# Changes to a minibinder against a DUF2249 domain-containing protein

The target is a DUF2249 domain-containing protein from Campylobacterota.

Target sequence: MNILRKKDSEKIPKIPKERIDLPGATLPFFKYEEEGLTCFEFNSTKSDPPIPMVNAMRGLELIKRPEDRLVMQNMQEPMGLYPKIAETFEWEVTVLENSDMQIVFKLK

Starting minibinder sequence: QPLTRRERRAIRFFEILYIAFPDASPEEFRRLAREWRAFYYDYFAGFSDEELERLAAEAVRRVRRRRRRQ

A model of the two together, with the target as the first chain:
């Protein structure tokens, strides 16, 4: 499921995103509310290893309630992450038009 | 002796890892670094294990030095 939906082409986003501090993170994280969900988002599409997986692991620490979501954008699926977290989390992958991946994590 | 581009990349990898796991003891970090570099084996092709241990240790020294100056 893609929880970040573009409403109109070329429009300014209508959902305000708050930059948050996350200890141990090396990328900026943003928080926003959407359709009853609390979303925490980061983008690692231009980042070298191990930045994508490290930031995903730090971001997953924010996911405590059933309505919490970690939204990750990356050039590929973080396959090394999945075995480490599969007991606690599940995820859905969307392939974007530019071939980047959006992975949305939530509690099982 | 100046570091190669590949050596600087490796040090940066381990710096990021060390920053991300701030509660790790030195021994826990050495174990973590070995685990993570195995996931990225092609990224580290051409390095021996001894070289990677040295580069990981250098990364830790660099992070600690920056923290003391702040």
């Amino acid at each position: 499921m893609n929880i970040l939906r573009k409403k109109d082409s070329e429009k300014i986003p209508k959902i305000p995103k708050e930059r948050i501090d996350l200890p141990g993170a090396t990328l900026p994280f943003f928080k926003y509310e959407e359709e009853g969900l609390t979303c925490f988002e980061f983008n690692s599409t231009k980042s070298d290893p191990p930045i994508p997986m490290v930031n995903a692991m730090r971001g997953l620490e924010l996911i405590k309630r059933p309505e919490d979501r970690l939204v990750m954008q990356n050039m590929q699926e973080p396959m090394g992450l999945y075995p480490k977290i599969a007991e606690t989390f599940e995820w859905e992958v969307t392939v974007l038009e530019n071939s980047d991946m959006q992975i949305v994590f939530k509690l099982k | 002796q100046p570091l190669t581009r590949r050596e600087r990349r490796a040090i940066r990898f381990f710096e990021i890892l060390y920053i991300a796991f701030p509660d790790a003891s030195p021994e826990e970090f050495r174990r973590l670094a070995r685990e993570w570099r195995a996931f990225y084996y092609d990224y580290f092709a051409g390095f021996s294990d001894e070289e990677l241990e040295r580069l990981a240790a250098e990364a830790v020294r660099r992070v600690r030095r920056r923290r003391r100056r702040q």

All structures and binding effects described here were predicted by computation, and none was measured.

## Mutant 1: Phe21Leu

Phe21Leu was predicted to destabilize the complex relative to the starting design, which remained the reference. The mutant could not be placed on the target with confidence. Phe21, in a binder loop, had made no consistent target contact, so the contacts did not explain the loss. Its ring may have supported the loop in a way that the smaller leucine could not.

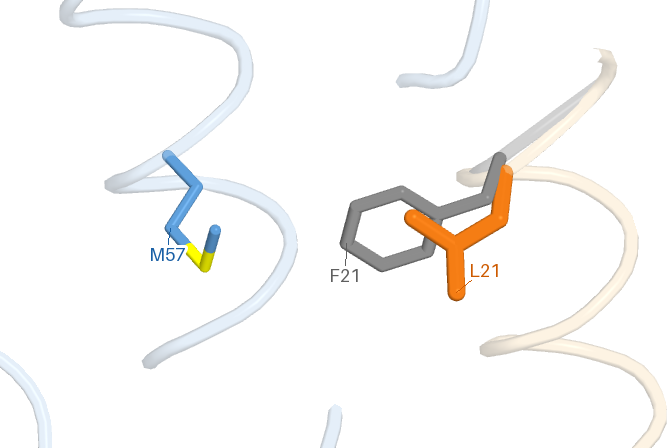
Phe21Leu overlaid on the reference pose near target Met57, with the old side chain gray, the new one orange and the target blue. Each close-up shows one of several predicted models, with close polar atoms joined by dashes; the text follows the consensus of the predictions, so the two can differ.

## Mutant 2: Tyr43Glu

A large destabilization was predicted for Tyr43Glu, and the change was dropped. Tyr43, in a binder loop, had rested against target Pro49, whereas the mutant had no reliable binding pose. Aromatic rings stack well on proline. Glutamate offered no such face and may also have been repelled by the neighboring target Asp48.

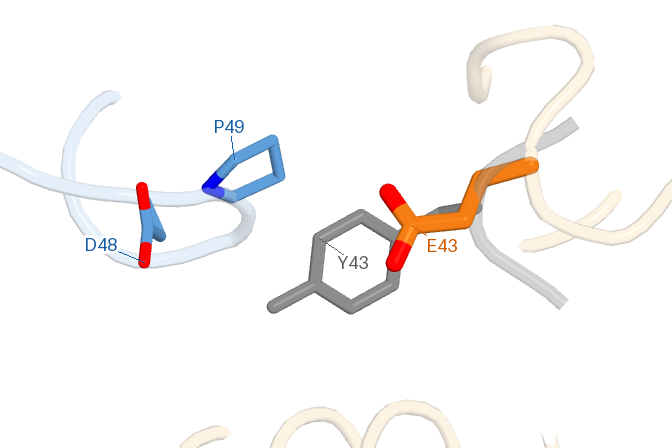
Tyr43Glu with target Asp48 and Pro49.

## Mutant 3: Ala20Asp/Trp36Gly

Ala20Asp/Trp36Gly was predicted to destabilize the complex severely, and neither change was kept. In binder helix 1, Ala20 had touched target Val54 and hydrogen-bonded through its backbone to target Arg58. In helix 2, Trp36 had covered target Pro50, Met53, Val54 and Met57.

The mutant's position on the target was uncertain. Glycine removed a large nonpolar side chain and tends to weaken helices, while aspartate put a charge where a methyl group had met valine. Either could have been responsible.

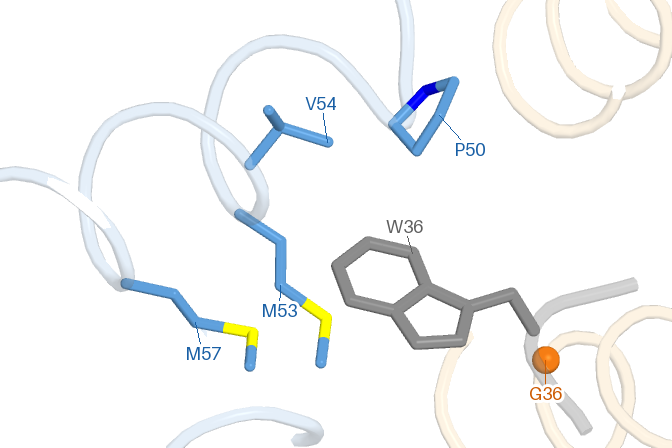
Trp36Gly with target Pro50, Met53, Val54 and Met57.

## Mutant 4: Phe39Ile

With Phe39Ile, the complex was predicted to be much more stable, and this mutant became the reference. Phe39, in binder helix 2, had lain against target Met53 and Lys84. Ile39 only grazed those residues and target Gly80, so added contact did not account for the gain. One possibility was that the ring had been too bulky here, and that a compact nonpolar side chain let the rest of the binder settle better.

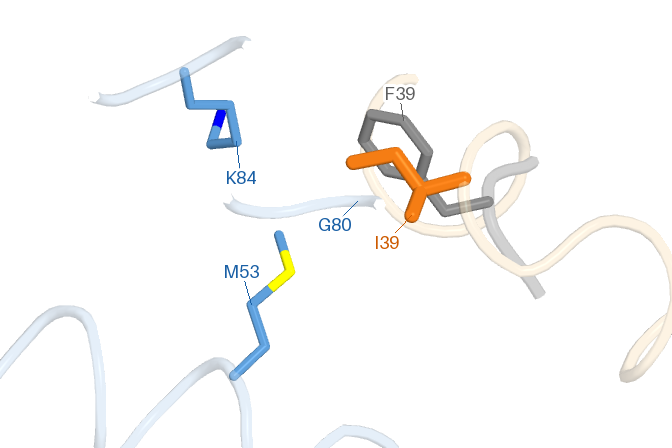
Phe39Ile with target Met53, Gly80 and Lys84.

## Mutant 5: Tyr40Phe

Tyr40Phe was predicted to stabilize the complex and was carried into the reference alongside Ile39. In the preceding reference, this binder loop residue had contacted target Pro49 and Pro50. Phe40 kept both and also reached target Met53, as the tyrosine had in the starting design. Removing the hydroxyl probably suited these nonpolar surroundings, since burying a polar group without a hydrogen-bond partner is costly.

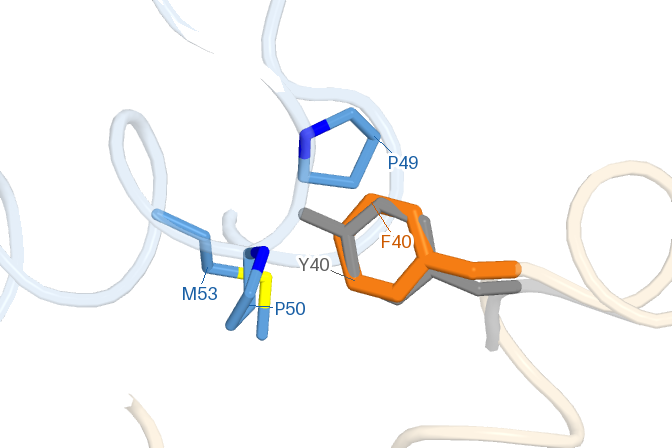
Tyr40Phe with target Pro49, Pro50 and Met53.

## Mutant 6: Arg31Glu/Trp36Phe

The prediction for Arg31Glu/Trp36Phe was a more stable complex, so both changes, each in binder helix 2, joined the reference. Position 31 had no lasting target contact as either arginine or glutamate. Phe36 covered the same target residues as the tryptophan had: Pro50, Met53, Val54 and Met57.

The new contacts appeared elsewhere. Binder Phe21 now met target Val54 and Arg58, and binder Ile39 settled against target Met53. The smaller ring at 36 may have let its neighbors approach the target helix, although a contribution from the charge reversal at 31 could not be separated out.

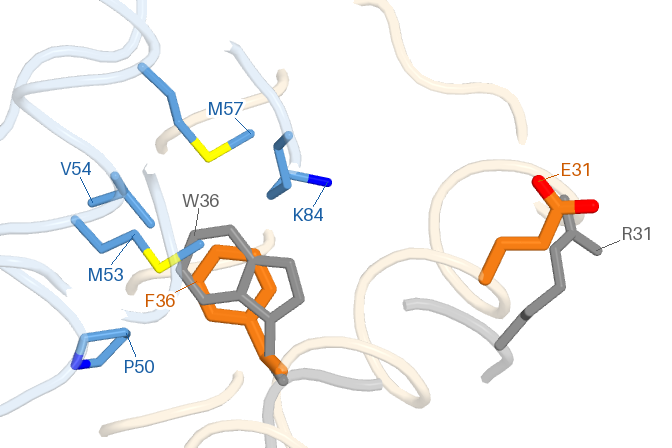
Arg31Glu/Trp36Phe with target Pro50, Met53, Val54, Met57 and Lys84.

## Mutant 7: Asp23Glu/Ala45Glu

Asp23Glu/Ala45Glu left the predicted stability essentially unchanged, and the reference was retained. Neither binder loop position had been in regular contact with the target. The longer Glu23 just brushed target Arg58, while Glu45 made no steady contact. Opposite charges attract, but a glancing encounter between flexible side chains was probably worth little.

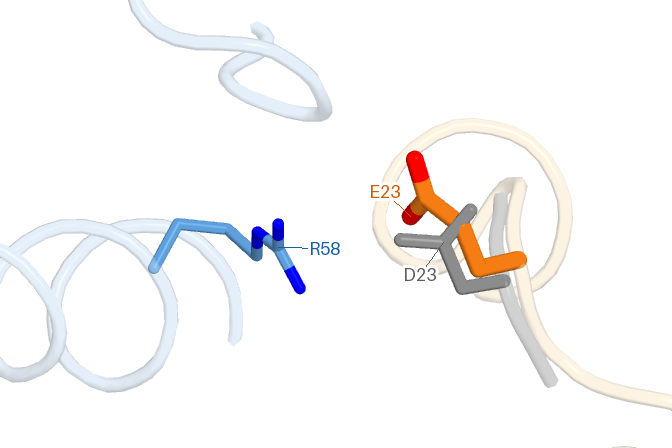
Asp23Glu with target Arg58.

## Mutant 8: Phe14Tyr

No appreciable change in stability was predicted for Phe14Tyr, which was not adopted. Position 14, in binder helix 1, did not engage the target with either ring. The added hydroxyl apparently had little to gain or disturb there, in contrast to position 40, where the same group had mattered within the interface.

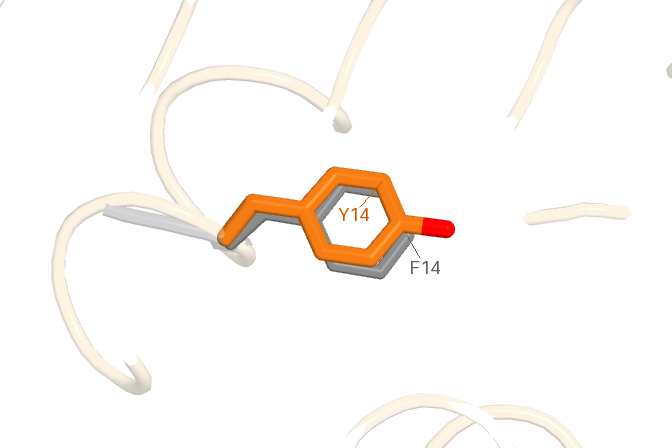
Phe14Tyr, with no target residue close enough to be drawn.

## Mutant 9: Ala24Leu

Ala24Leu was predicted to destabilize the complex strongly and was discarded. Neither alanine nor leucine at this binder loop position made a persistent target contact, so the interface offered no direct explanation. Position 24 lay in the loop between helices 1 and 2, which also carried Phe21. A larger side chain may have distorted that loop or the way the helices met.

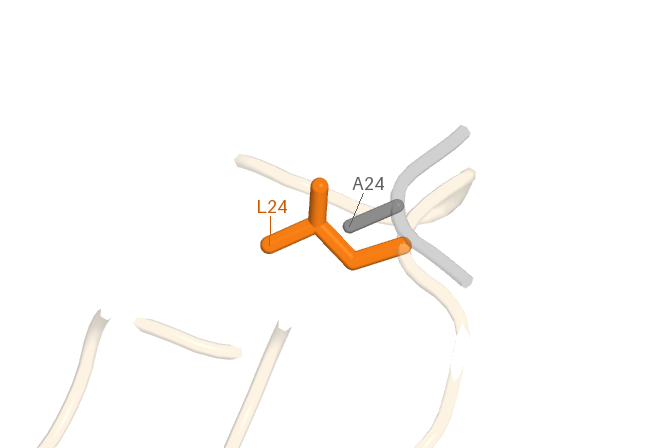
Ala24Leu, with no target residue within drawing range.

## Mutant 10: Ala20Ser

Ala20Ser was predicted to be about neutral, so the reference kept its alanine. At this position in binder helix 1, serine preserved both the contact with target Val54 and the backbone hydrogen bond to target Arg58. Serine is only a little larger than alanine, and the site seemed to accept its hydroxyl without benefiting from it.

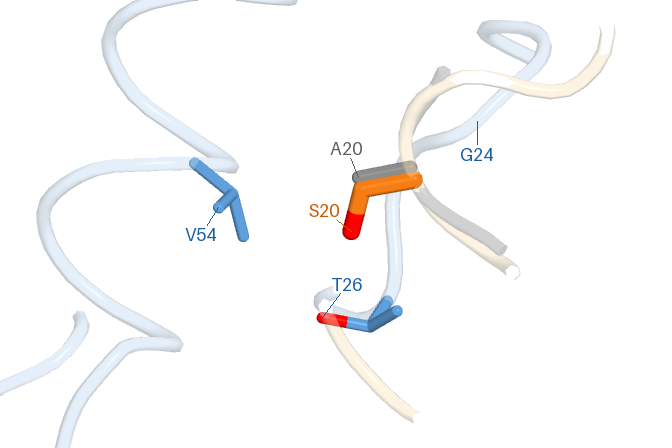
Ala20Ser with target Gly24, Thr26 and Val54.

## Mutant 11: Ala45Glu

On its own, Ala45Glu had no clear effect on predicted stability and was not carried forward. This binder loop position stayed out of steady contact with the target before and after the change. The result also suggested that the neutral outcome of mutant 7 had not concealed a gain and a loss that canceled.

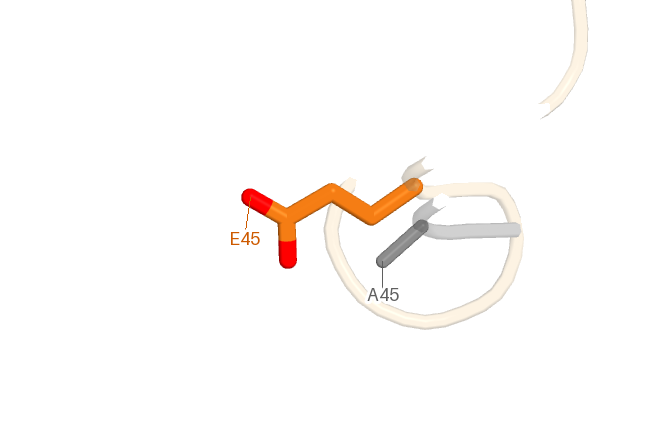
Ala45Glu, with no target residue near enough to show.

## Mutant 12: Gln1Asn/Ala24Leu

For Gln1Asn/Ala24Leu, the complex was predicted to be far less stable, and the reference stood. Neither Gln1, at the binder's N-terminus, nor Ala24, in its loop, had held a target contact, yet the mutant lacked a dependable pose. Ala24Leu had already caused a large predicted loss alone, making it the likelier cause. The conservative terminal change did not rescue it.

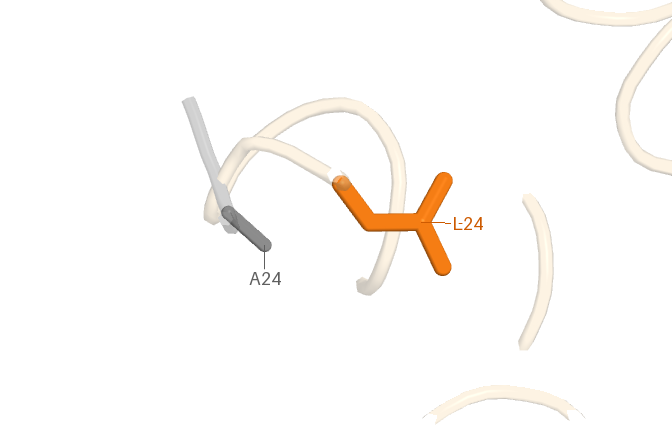
Ala24Leu overlaid on the reference pose, with no target residue close enough to appear.

## Mutant 13: Phe21Ile/Phe40Ile

Phe21Ile/Phe40Ile was predicted to destabilize the complex greatly, and both phenylalanines were retained. From their binder loops, Phe21 had contacted target Val54, Met57 and Arg58, and Phe40 had contacted target Pro49, Pro50 and Met53. No confident binding arrangement emerged for the mutant.

Isoleucine is nonpolar too, but it is shorter, branches near the backbone and has no flat face. The swap that had helped at position 39 thus did not transfer to this pair, though the loss could not be divided between them.

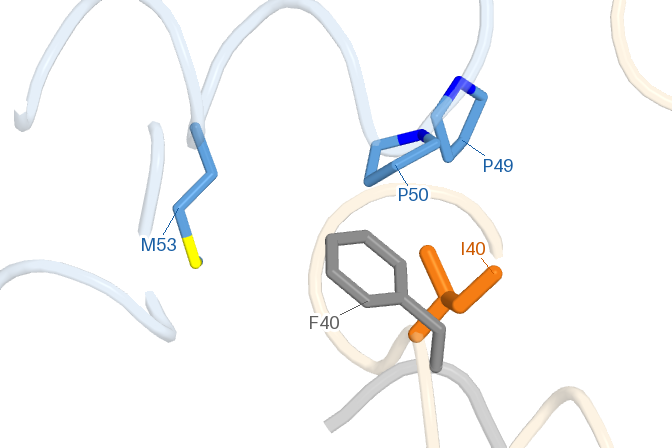
Phe40Ile with target Pro49, Pro50 and Met53.

## Mutant 14: Phe21His

A less stable complex was predicted for Phe21His, which was set aside. Where the binder's Phe21 had sat firmly against target Val54, Met57 and Arg58, histidine only skimmed them. Binder Ile39 also lost its contact with target Gly80. The smaller, more polar ring was probably a poorer match for valine, methionine and the aliphatic part of arginine. Together with mutant 1, this suggested that position 21 needed both size and nonpolar character.

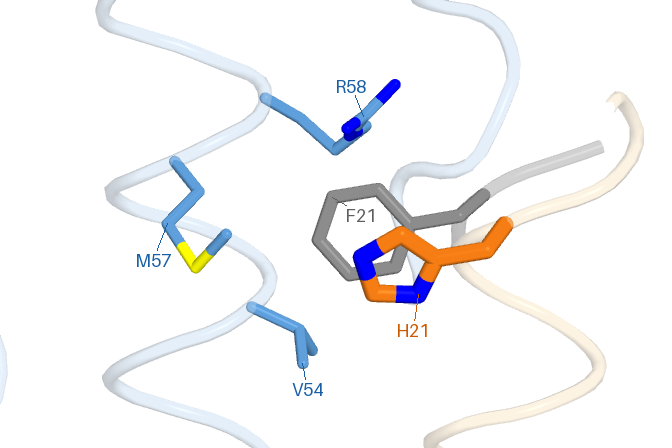
Phe21His with target Val54, Met57 and Arg58.

## Mutant 15: Ala20Phe

Ala20Phe was predicted to destabilize the complex markedly and was not kept. The new ring in binder helix 1 retained alanine's contact with target Val54, and the backbone hydrogen bond to target Arg58 survived. It also pressed against target Gly24, Ala25, Thr26, Asn55 and Arg58.

However, binder Phe21 lost target Val54 and Arg58, and binder Phe36 lost target Met57. The ring appeared to act as a wedge, gaining contacts of its own while lifting its neighbors off the target helix.

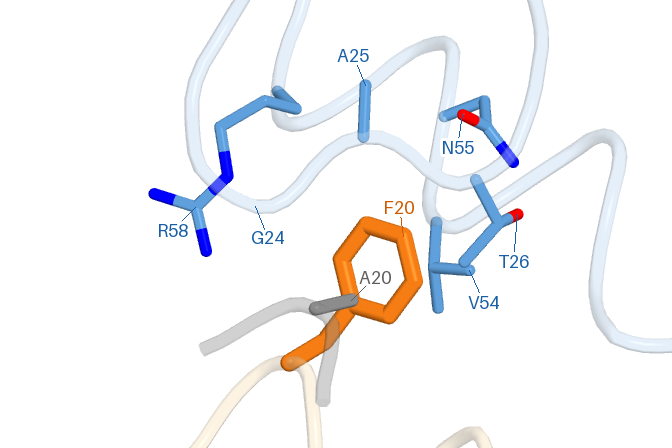
Ala20Phe with target Gly24, Ala25, Thr26, Val54, Asn55 and Arg58.

## Mutant 16: Ile19Val/Ala20Gly

Predicted stability stayed about the same with Ile19Val/Ala20Gly, and the reference was unchanged. Both positions lay in binder helix 1. Val19, like the isoleucine, made only light contact with target Gly24 and Thr26. Gly20 gave up the contact with target Val54 but kept the backbone hydrogen bond to target Arg58. Unless the two changes offset each other, alanine's methyl group mattered less than leaving room for a close backbone approach.

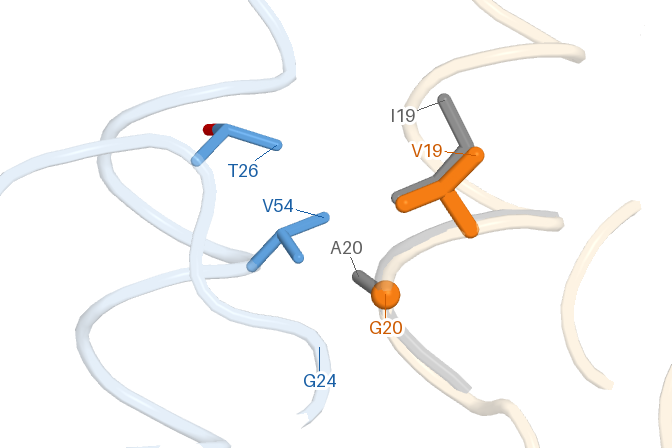
Ile19Val/Ala20Gly with target Gly24, Thr26 and Val54.

## Mutant 17: Ala20Met

Ala20Met brought a large predicted destabilization and was rejected. Methionine extended from binder helix 1 to target Ala25, Thr26 and Asn55, while keeping the Val54 contact and the backbone hydrogen bond to Arg58. Meanwhile, binder Phe21 lost target Arg58, and binder Phe36 again lost target Met57. Since a flexible chain behaved much like the rigid ring of mutant 15, size was the likely problem.

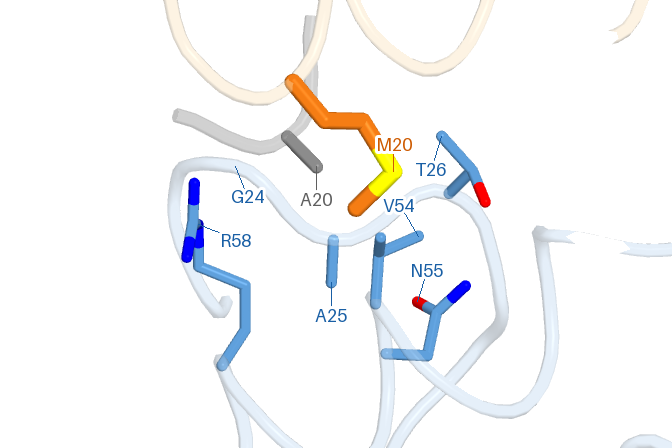
Ala20Met with target Gly24, Ala25, Thr26, Val54, Asn55 and Arg58.

## Final design and target preferences

The best design overall was mutant 6, carrying Arg31Glu/Trp36Phe/Phe39Ile/Tyr40Phe. It was predicted to form a much more stable complex than the starting design, with a confidently modelled interface.

Final sequence: QPLTRRERRAIRFFEILYIAFPDASPEEFRELAREFRAIFYDYFAGFSDEELERLAAEAVRRVRRRRRRQ

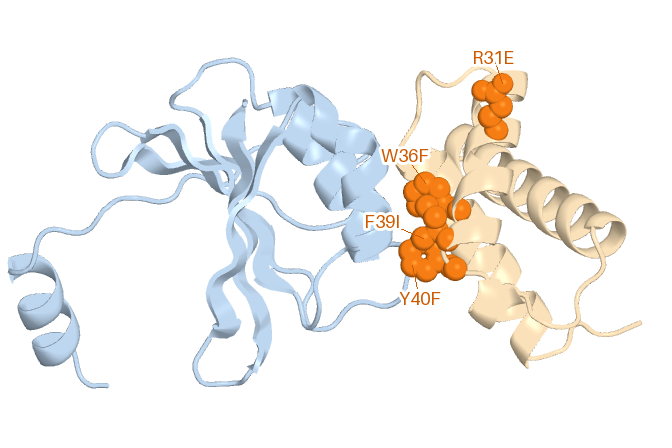
The whole final complex, with the target pale blue, the binder pale orange and the side chains that differ from the start as orange spheres.

The predictions favored nonpolar coverage of the target's Pro49 and Pro50 loop and the helix that follows it. Binder Phe13, Phe40 and Tyr43 lay against one or both prolines, and Ile16 met target Pro50 and Ile51. Binder Phe36 spanned target Pro50, Met53, Val54 and Met57, with Phe21 continuing along Val54, Met57 and Arg58. The polar links were the backbone hydrogen bond from binder Ala20 to target Arg58 and a salt bridge between binder Glu35 and target Lys84. Positions 13, 16 and 35 were never varied.

The preferred side chains were phenylalanine at 21 and 40, an aromatic ring at 43, and the compact isoleucine at 39, against target Met53 and Gly80. Phenylalanine also suited 36, though it was tested only together with Glu31. Position 20 favored a small residue: alanine, serine or, alongside Val19, glycine.

The predictions argued against bulk at 20, leucine or histidine at 21, glutamate at 43, and leucine at 24, even though that last position lay off the interface. Overall, they favored side chains sized to let neighboring aromatic rings sit against the target together, even when a larger residue would have touched more of it.